The target was a ubiquitin-conjugating enzyme family protein from Trichomonas vaginalis. The site lay near its N-terminus, where the first helix, a strand and the following loop present hydrophobic side chains among charged and polar ones.

Target sequence: MNAKRIQMEFKSLNEKSPGRATAEFVEDNINNWNISFPGPAGTPYEGFRIKLHLTLPAKYPHQAPDVRFSPPIFHPNVDENGDICWGEDHYKASMHILDIVQIIIDMLKNPNIEKVRDMEAGKLYAENRPQFDKIVKQKLASTHSKL

The starting design, a helical minibinder of 87 residues: DEEIIIEVVKSVYRFIKFLKKNGFSGEYVIFFVFVLVRQKARKLKLSPRTKRRLLRIVKRILRKEAGDTKENRELMEELEKEVLKDS

Co-folded model of the target and the binder:
């Protein structure tokens, strides 16, 4: 485990992240991070603080972290457990946690229609945006803090 | 409150043991312990007076557990300022 790398990434996320993401350790464990950020402007996530749970594997940064929405959100690329396809198969040790968080923020703005993990969300996003937005906001109101 | 400080100090000792087991030493133990203390102070909404008492204890622990050098004392003073800036 690389203490200097983890320190730099924790500082970078809390001090320099676009959209004011913040991170904290879970259960006094530097391998488990809760990351939160404001929902992107112009999306139905706006006005809520969105939450990710991130787990660093023992071989980090030579192995990608596990990242999910916790609590889950309604989104075409997010399944019922909050699991995300954010591009782990393209992960490289040079990528930082802040880069991964930015990829996820971009995904909230622009869902990837090629990698649908929630069929209802994917269909509504493509065919009935007002109903998609309504469901997103309803689920967030019950599970997330407003800003 | 004395009971709150005792509980945070117990968490600090457990966290130091965890960090050392994972190969962390010196300045990195200091840094991550201050991160933990800042998180707990925010969640417990500690008053400035209680934060100062807690930080005095934490600094004493870290001098023993991470080394009492000029560099470490300077790092602790910088990190302490950040914890005290929180409202």
């Amino acid at each position: 485990m690389n203490a200097k790398r983890i320190q730099m990434e924790f500082k970078s996320l809390n001090e320099k992240s676009p959209g004011r993401a913040t991170a904290e350790f879970v259960e006094d464990n530097i391998n488990n991070w809760n990351i939160s950020f404001p929902g992107p402007a112009g999306t139905p996530y706006e006005g809520f603080r969105i939450k990710l749970h991130l787990t660093l594997p023992a071989k980090y940064p030579h192995q990608a972290p596990d990242v999910r929405f916790s609590p889950p959100i309604f989104h075409p690329n997010v399944d019922e457990n909050g699991d995300i396809c954010w591009g782990e198969d393209h992960y490289k040790a040079s990528m930082h946690i802040l880069d991964i968080v930015q990829i996820i923020i971009d995904m909230l703005k622009n869902p990837n229609i090629e990698k649908v993990r929630d069929m209802e969300a994917g269909k509504l996003y493509a065919e009935n945006r007002p109903q998609f937005d309504k469901i997103v906001k309803q689920k967030l109101a019950s599970t997330h803090s407003k800003l | 409150d004395e009971e709150i400080i005792i509980e945070v100090v117990k968490s600090v000792y457990r966290f130091i043991k965890f960090l050392k087991k994972n190969g962390f030493s010196g300045e990195y133990v200091i840094f991550f312990v201050f991160v933990l203390v800042r998180q707990k102070a925010r969640k417990l909404k500690l008053s400035p007076r209680t934060k100062r008492r807690l930080l005095r204890i934490v600094k004493r622990i870290l001098r023993k557990e991470a080394g009492d050098t000029k560099e470490n004392r300077e790092l602790m003073e910088e990190l302490e300022k950040e914890v005290l800036k929180d409202s």

However plausible, the structures and binding effects described here were all predicted, and none was measured. Every substitution was made in the binder, on the best design so far, called the baseline.

Round 1 combined F24L and L75Y. Phe24, in a binder loop, had rested against target Met1, Ala3 and Ile30, while Leu75 in helix 4 had no stable contact. The predicted effect on binding: probable improvement, and the pair entered the baseline. Leu24 kept only target Ala3, but Tyr75 formed a hydrogen bond to target Gln7. That bond may have outweighed the lost packing, though neither substitution was tested alone.

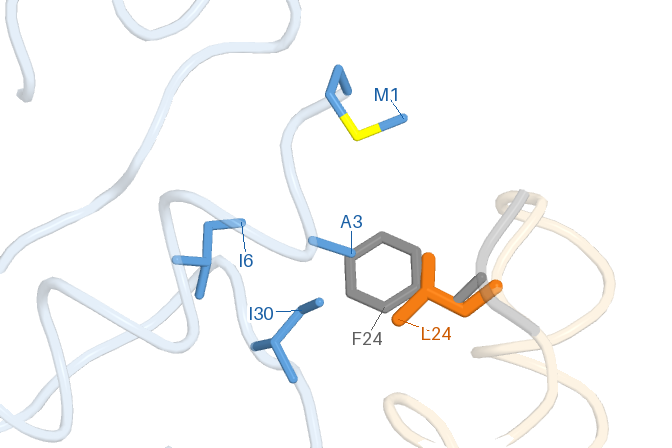
F24L beside target Met1, Ala3 and Ile30, with the old side chain gray, the new one orange and target residues blue. Each close-up shows one of several predicted models, with close polar atoms joined by dashes; the text follows the consensus of the predictions, so the two can differ.

Round 2 made F15L, F18I, L24H and F32Y. In helix 1, Phe15 had touched target Asp28 and Ile30, and Phe18 target Asn29. Leu24 had met target Ala3, and Phe32 in helix 2 target Ile6, Gln7, Phe25 and Ile30. The set was expected to lower affinity sharply and was dropped. No reliable binding pose emerged, so contacts could not explain the loss.

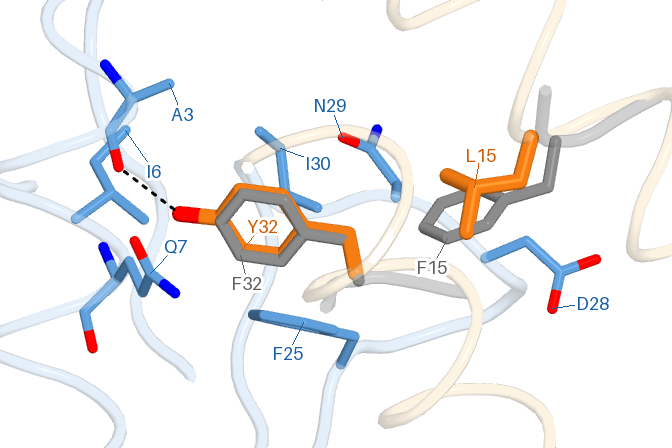
F32Y and F15L near target Ile6, Phe25, Asp28 and Ile30.

Round 3 tried L36D and K40M in helix 2, where Leu36 had lain against target Asp28 and Lys40 had formed a salt bridge with it. The pair yielded a much looser predicted binder and was set aside. Asp36 put a negative charge beside that target carboxylate, and Met40 made no lasting contact, so attraction had probably given way to repulsion.

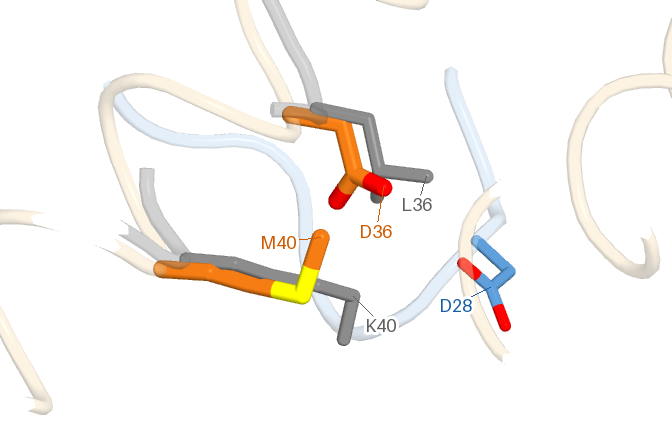
L36D and K40M beside target Asp28.

Round 4 brought S11A and F18Q to helix 1. Ser11 had grazed target Asp28, and Phe18 had leaned on target Asn29. The computed verdict: probable improvement, and both were carried forward. Ala11 remained marginal, while Gln18 kept the packing and hydrogen-bonded to the backbone of target Asp28 and Ile30. Binder Phe15 also reached target Phe25 and Asn29. An amide can pair with exposed loop backbone as a phenyl ring cannot, which may explain the pair's gain.

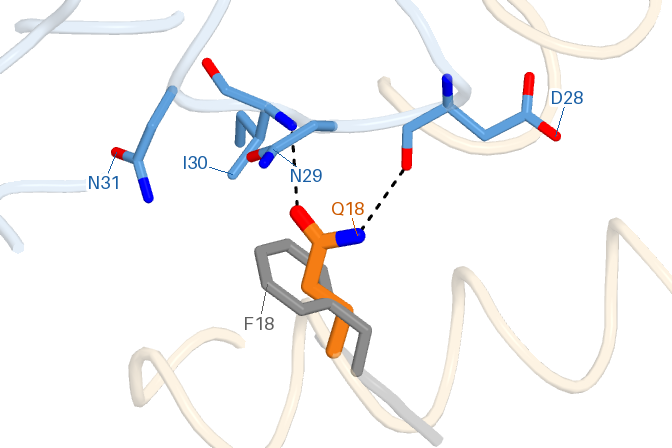
F18Q along target Asp28, Asn29, Ile30 and Asn31.

Round 5 paired V8I with Y28F. Val8 in helix 1 had no regular target partner, whereas Tyr28 in helix 2 had covered target Ala3, Lys4 and Gln7. The substitutions were expected to leave affinity intact, and the baseline stayed. Ile8 remained unengaged and Phe28 covered the same residues, suggesting that the hydroxyl added little.

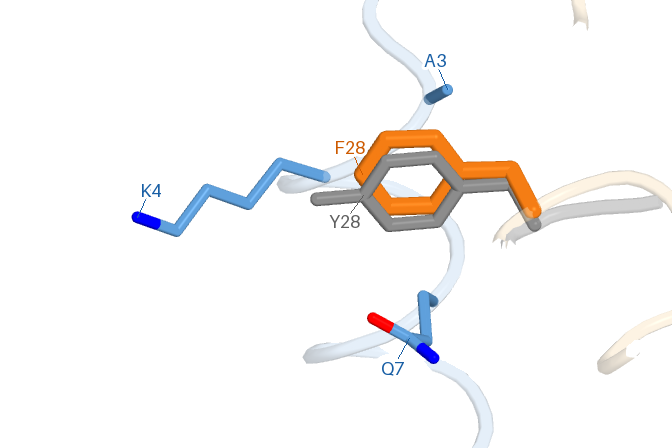
Y28F beside target Ala3, Lys4 and Gln7.

Round 6 made F31L and V35I in helix 2. Phe31 had spanned target Gln7, Phe10 and Lys11, and Val35 had met target Phe10 and Phe25. The variant was modelled as equivalent to the baseline and was not adopted. Leu31 retained only target Gln7, while Ile35 held both rings. Elsewhere, binder Arg14 gained a salt bridge to target Asp28 and binder Asn22 a hydrogen bond to target Asn31, perhaps offsetting losses at positions 18, 28, 31 and 36.

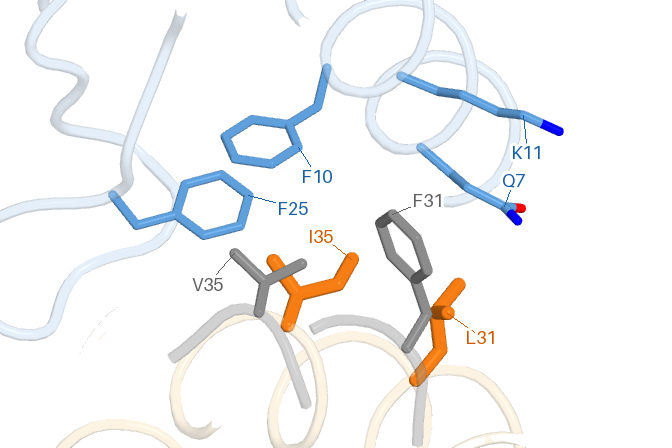
F31L and V35I near target Gln7, Phe10, Lys11 and Phe25.

Round 7 introduced Q18F and F32D. Gln18 had bonded to the target's loop backbone, and Phe32 had sat among target Ile6, Gln7, Phe25 and Ile30. The predicted effect: probable severe impairment, so neither was kept. The binder could not be placed with confidence. Burying a carboxylate among hydrophobic groups would presumably be costly, and Phe18 lacked the bonding amide.

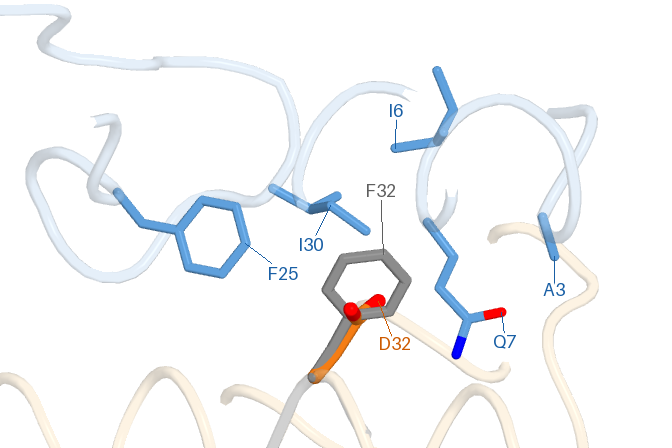
F32D laid onto the earlier design's pose, near target Ile6, Phe25 and Ile30.

Round 8 combined Q18N, Y28F, F31E and F32L. Gln18 had held the target loop, while the three aromatics had lined the target helix around Gln7. Together they were expected to lower affinity greatly and were discarded. Asn18 still bonded to the loop, but Phe28 lost target Ala3, Glu31 only hydrogen-bonded to target Gln7, and Leu32 lost target Ile6 and Ile30. Binder Tyr75 also lost its bond. Thinner hydrophobic packing was a likely cause.

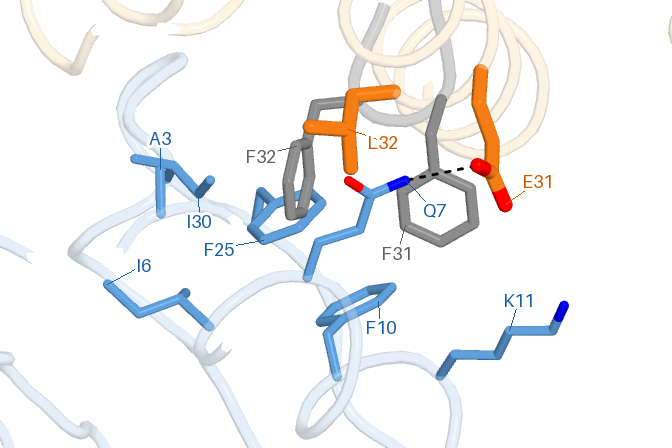
F32L and F31E near target Ile6, Gln7, Phe10 and Phe25.

Round 9 tested N22T, L24I, Q39V and K40Q. In this baseline, Asn22 of helix 1 had touched target Met1, and Leu24 target Met1 and Ala3. Gln39 of helix 2 had met target Glu24 and bonded to the backbone of target Phe25, and Lys40 had paired with target Asp28. The set yielded a far looser predicted binder and was dropped. Ile24 added target Ile30, but Thr22 and Val39 made only glancing contact, and Gln40 none that lasted. Losing the backbone bond and salt bridge probably contributed.

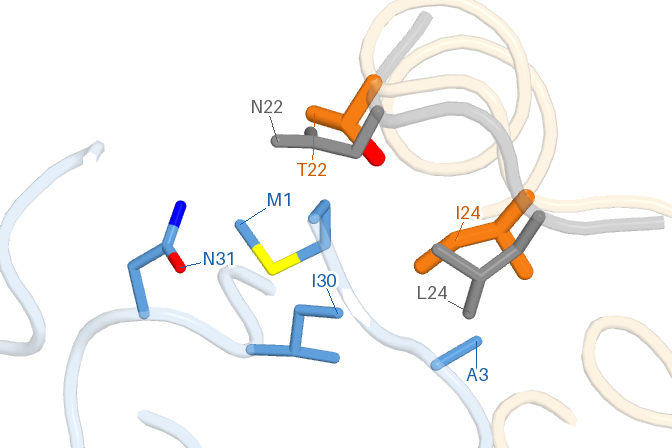
L24I and N22T near target Met1, Ala3, Ile30 and Asn31.

Round 10 made L36R and Q39L. Leu36 had adjoined target Asp28, and Gln39 had engaged the target strand. The computed verdict: probable severe impairment, leaving the baseline unchanged. No dependable pose was found, so the cause stayed uncertain, although a leucine side chain could not have supplied the glutamine's hydrogen bond.

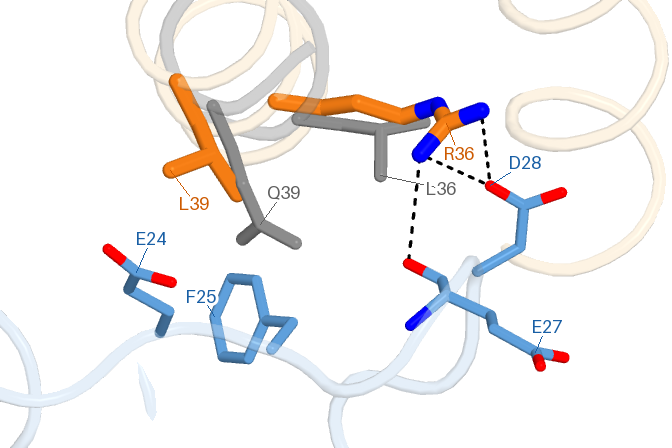
Q39L and L36R near target Glu24, Phe25, Glu27 and Asp28.

Round 11 tried F31R and V35Y. Phe31 had covered target Gln7, Phe10 and Lys11, and Val35 target Phe10 and Phe25. The pair was expected to lower affinity and was not kept. Arg31 touched only target Gln7. Tyr35 retained both rings and bonded to that glutamine, while binder Tyr75 stopped doing so. The variant seemingly traded one hydrogen bond for another while giving up packing at position 31.

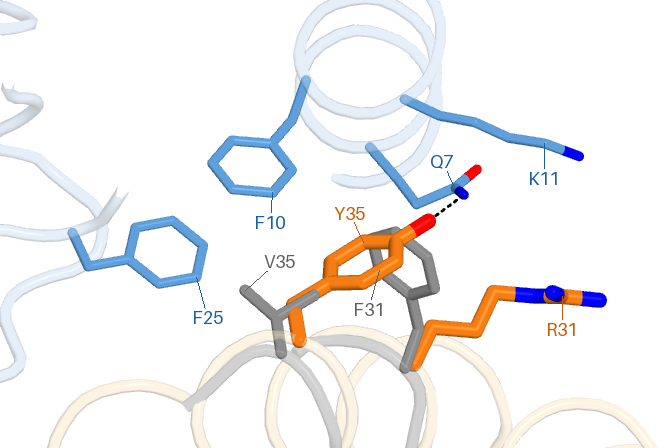
V35Y and F31R near target Gln7, Phe10, Lys11 and Phe25.

Round 12 combined A11R, Y28N, F32M and Y75N. Ala11 had brushed target Asp28, Tyr28 had lain along the target helix, Phe32 had filled the hydrophobic centre, and Tyr75 had bonded to target Gln7. The result was a much looser binder in the model, and the baseline stood. Arg11 gained a salt bridge to target Asp28, but Asn28 and Asn75 largely disengaged, and Met32 missed target Ile6 and Ile30. A peripheral charge pair apparently could not repay those losses.

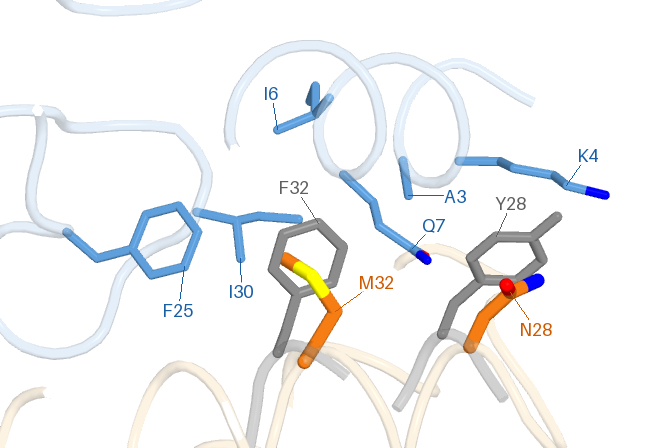
F32M and Y28N near target Ala3, Lys4, Ile6 and Gln7.

Round 13 made F15M, Q39N, K40R and K43L. Phe15 had contacted target Phe25 and Asp28 through Ile30, and Gln39 the target strand. Lys40 and Lys43 of helix 2 had paired with target Asp28 and Glu24, respectively. The predicted effect: probable severe impairment, and none was retained. Arg40 preserved its salt bridge, but Leu43 had none, Met15 kept only target Asp28, and the shorter Asn39 scarcely reached the strand. Binder Gln18 lost its backbone bonds too, so the damage was probably shared.

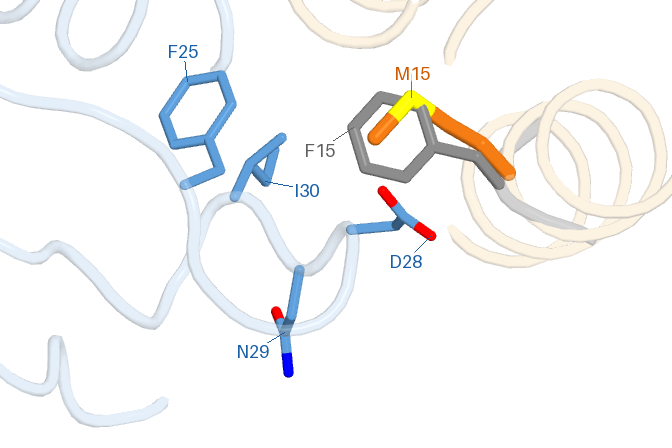
F15M beside target Phe25, Asp28, Asn29 and Ile30.

Round 14 introduced L24F, V33A, V35A and K43R. Leu24 had touched target Met1 and Ala3, Val35 target Phe10 and Phe25, and Lys43 target Glu24. Val33 in helix 2 had no stable target contact. The set was expected to raise affinity and became the baseline. Phe24 regained target Ile30, Ala35 and Arg43 kept their predecessors' partners, and Ala33 stayed unengaged. Binder Gln18, Phe32 and Leu36 gained packing against target Ile30, Phe10 and Phe25, respectively. The smaller Ala35 may have let helix 2 settle closer, though no substitution could be credited alone.

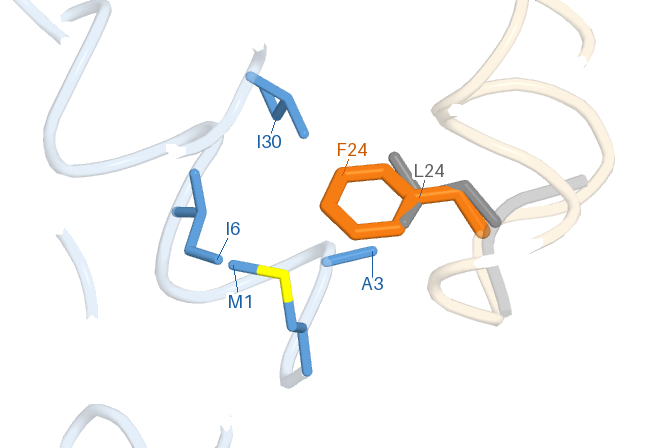
L24F beside target Met1, Ala3, Ile6 and Ile30.

Round 15 paired F32M with A35V. Both old residues had touched target Phe10 and Phe25, and Phe32 also target Ile6, Gln7 and Ile30. The pair yielded a far looser predicted binder and was discarded. Val35 kept both rings, but Met32 lost target Phe10, and binder Asn22, Leu36 and Tyr75 shed contacts. A flexible chain replacing the ring, beside a bulkier neighbour, may have undone the close fit.

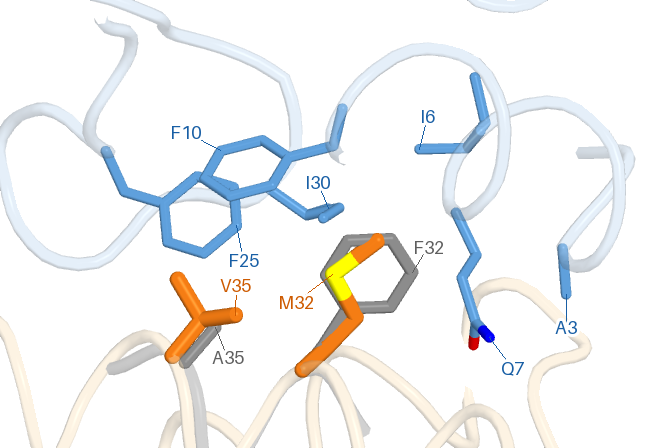
F32M and A35V near target Ile6, Phe10, Phe25 and Ile30.

Round 16 tested N22S and F31T. Asn22 had rested on target Met1, and Phe31 on target Gln7, Phe10 and Lys11. The computed verdict: probable severe impairment, and the baseline held. Ser22 only skimmed its partner, and Thr31 bonded to target Gln7 but missed the other two. Binder Gln18 and Phe24 lost loop packing, although Tyr75 gained a bond to target Lys11. New hydrogen bonds seemed a poor exchange for broad nonpolar coverage.

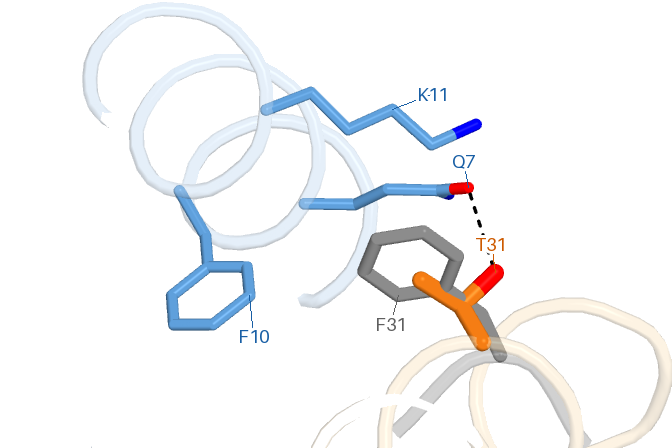
F31T beside target Gln7, Phe10 and Lys11.

Round 17 combined A11H, N22L, A35I and K40R. Ala11 had grazed target Asp28 and Lys40 had paired with it, while Asn22 had met target Met1, and Ala35 target Phe10 and Phe25. The set was expected to lower affinity and was dropped. His11 lay against target Asp28, Ile35 and Arg40 kept the existing partners, and Leu22 made only faint contact. Binder Gln18 lost its packing and its bond to target Asp28, so a disturbed fit at the loop was a possible cause.

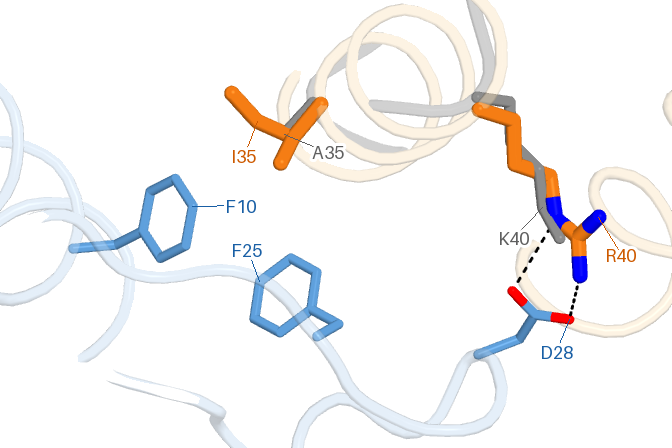
A35I and K40R near target Phe10, Phe25 and Asp28.

Round 18 made F15V and Q39M. Phe15 had bridged target Phe25 and the loop, and Gln39 had both packed against and bonded to the target strand. The pair yielded a much looser modelled binder and was not adopted. Val15 reached only target Asp28, and Met39 kept the packing without the hydrogen bond. Those losses, with others nearby, probably outweighed new polar contacts from binder Arg14 and Gln18.

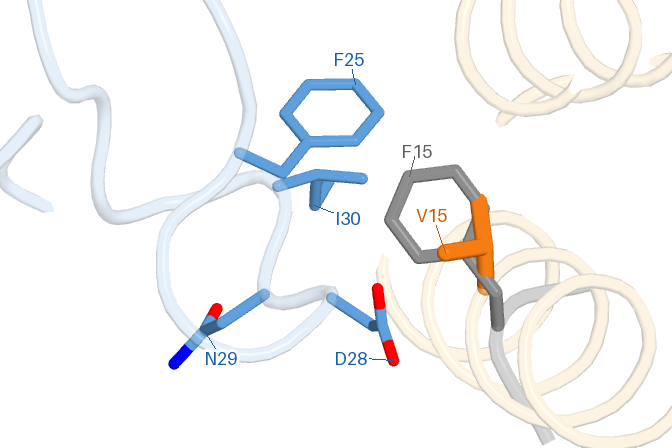
F15V beside target Phe25, Asp28, Asn29 and Ile30.

Round 19 tried F32M and Q39F. Phe32 had occupied the site's hydrophobic centre, and Gln39 had bonded to the backbone of target Phe25. The predicted effect: probable severe impairment, and neither was kept. With no trustworthy pose to inspect, the loss of both the central ring and the bonding amide was only a plausible explanation.

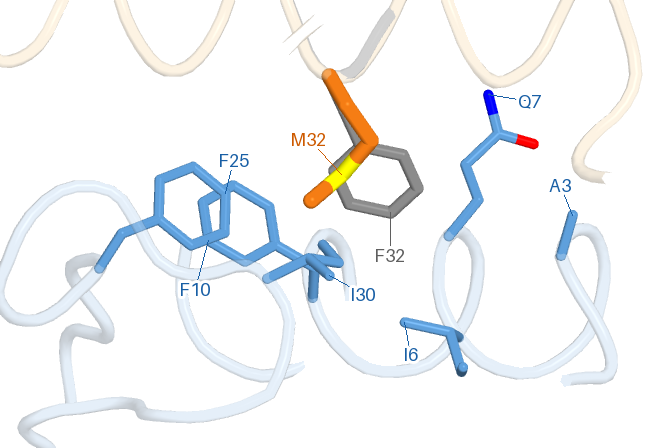
F32M laid onto the earlier design's pose, near target Ile6, Phe10, Phe25 and Ile30.

The best design was that of round 14, predicted to bind far better than the start. It carried S11A, F18Q, V33A, V35A, K43R and L75Y, with position 24 back at phenylalanine.

Final sequence: DEEIIIEVVKAVYRFIKQLKKNGFSGEYVIFFAFALVRQKARRLKLSPRTKRRLLRIVKRILRKEAGDTKENREYMEELEKEVLKDS

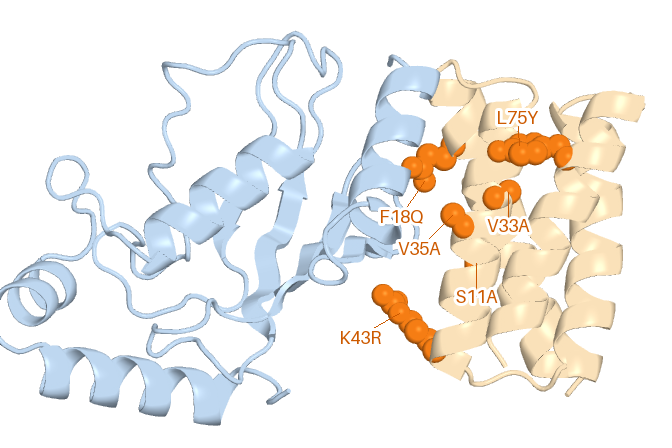
The final complex, with the target pale blue, the binder pale orange and side chains that differ from the start as orange spheres.

The predictions favored an aromatic binder face: Phe32 among target Ile6, Phe10, Phe25 and Ile30, Phe15 across target Phe25 and the loop, and Phe31 and Tyr28 along the target helix. Every variant replacing Phe15 or Phe32 fared far worse, though always with other substitutions present. Phe28 and Leu31 each appeared in a variant that matched its baseline, whereas polar or charged residues at 31 appeared only in poorer ones. Position 24 accepted leucine or phenylalanine. Position 35 suited an aliphatic side chain, with alanine in the best combination.

Around that core, the predictions favored binder Gln18 and Gln39 for hydrogen bonds to the target's loop and strand backbone, Tyr75 for target Gln7, and positive residues at 40 and 43 opposite target Asp28 and Glu24, with leucine retained at 36. They argued against acidic residues in the hydrophobic centre or beside target Asp28, against shorter or nonpolar replacements for binder Gln39, and against giving up central packing for polar contacts at the rim.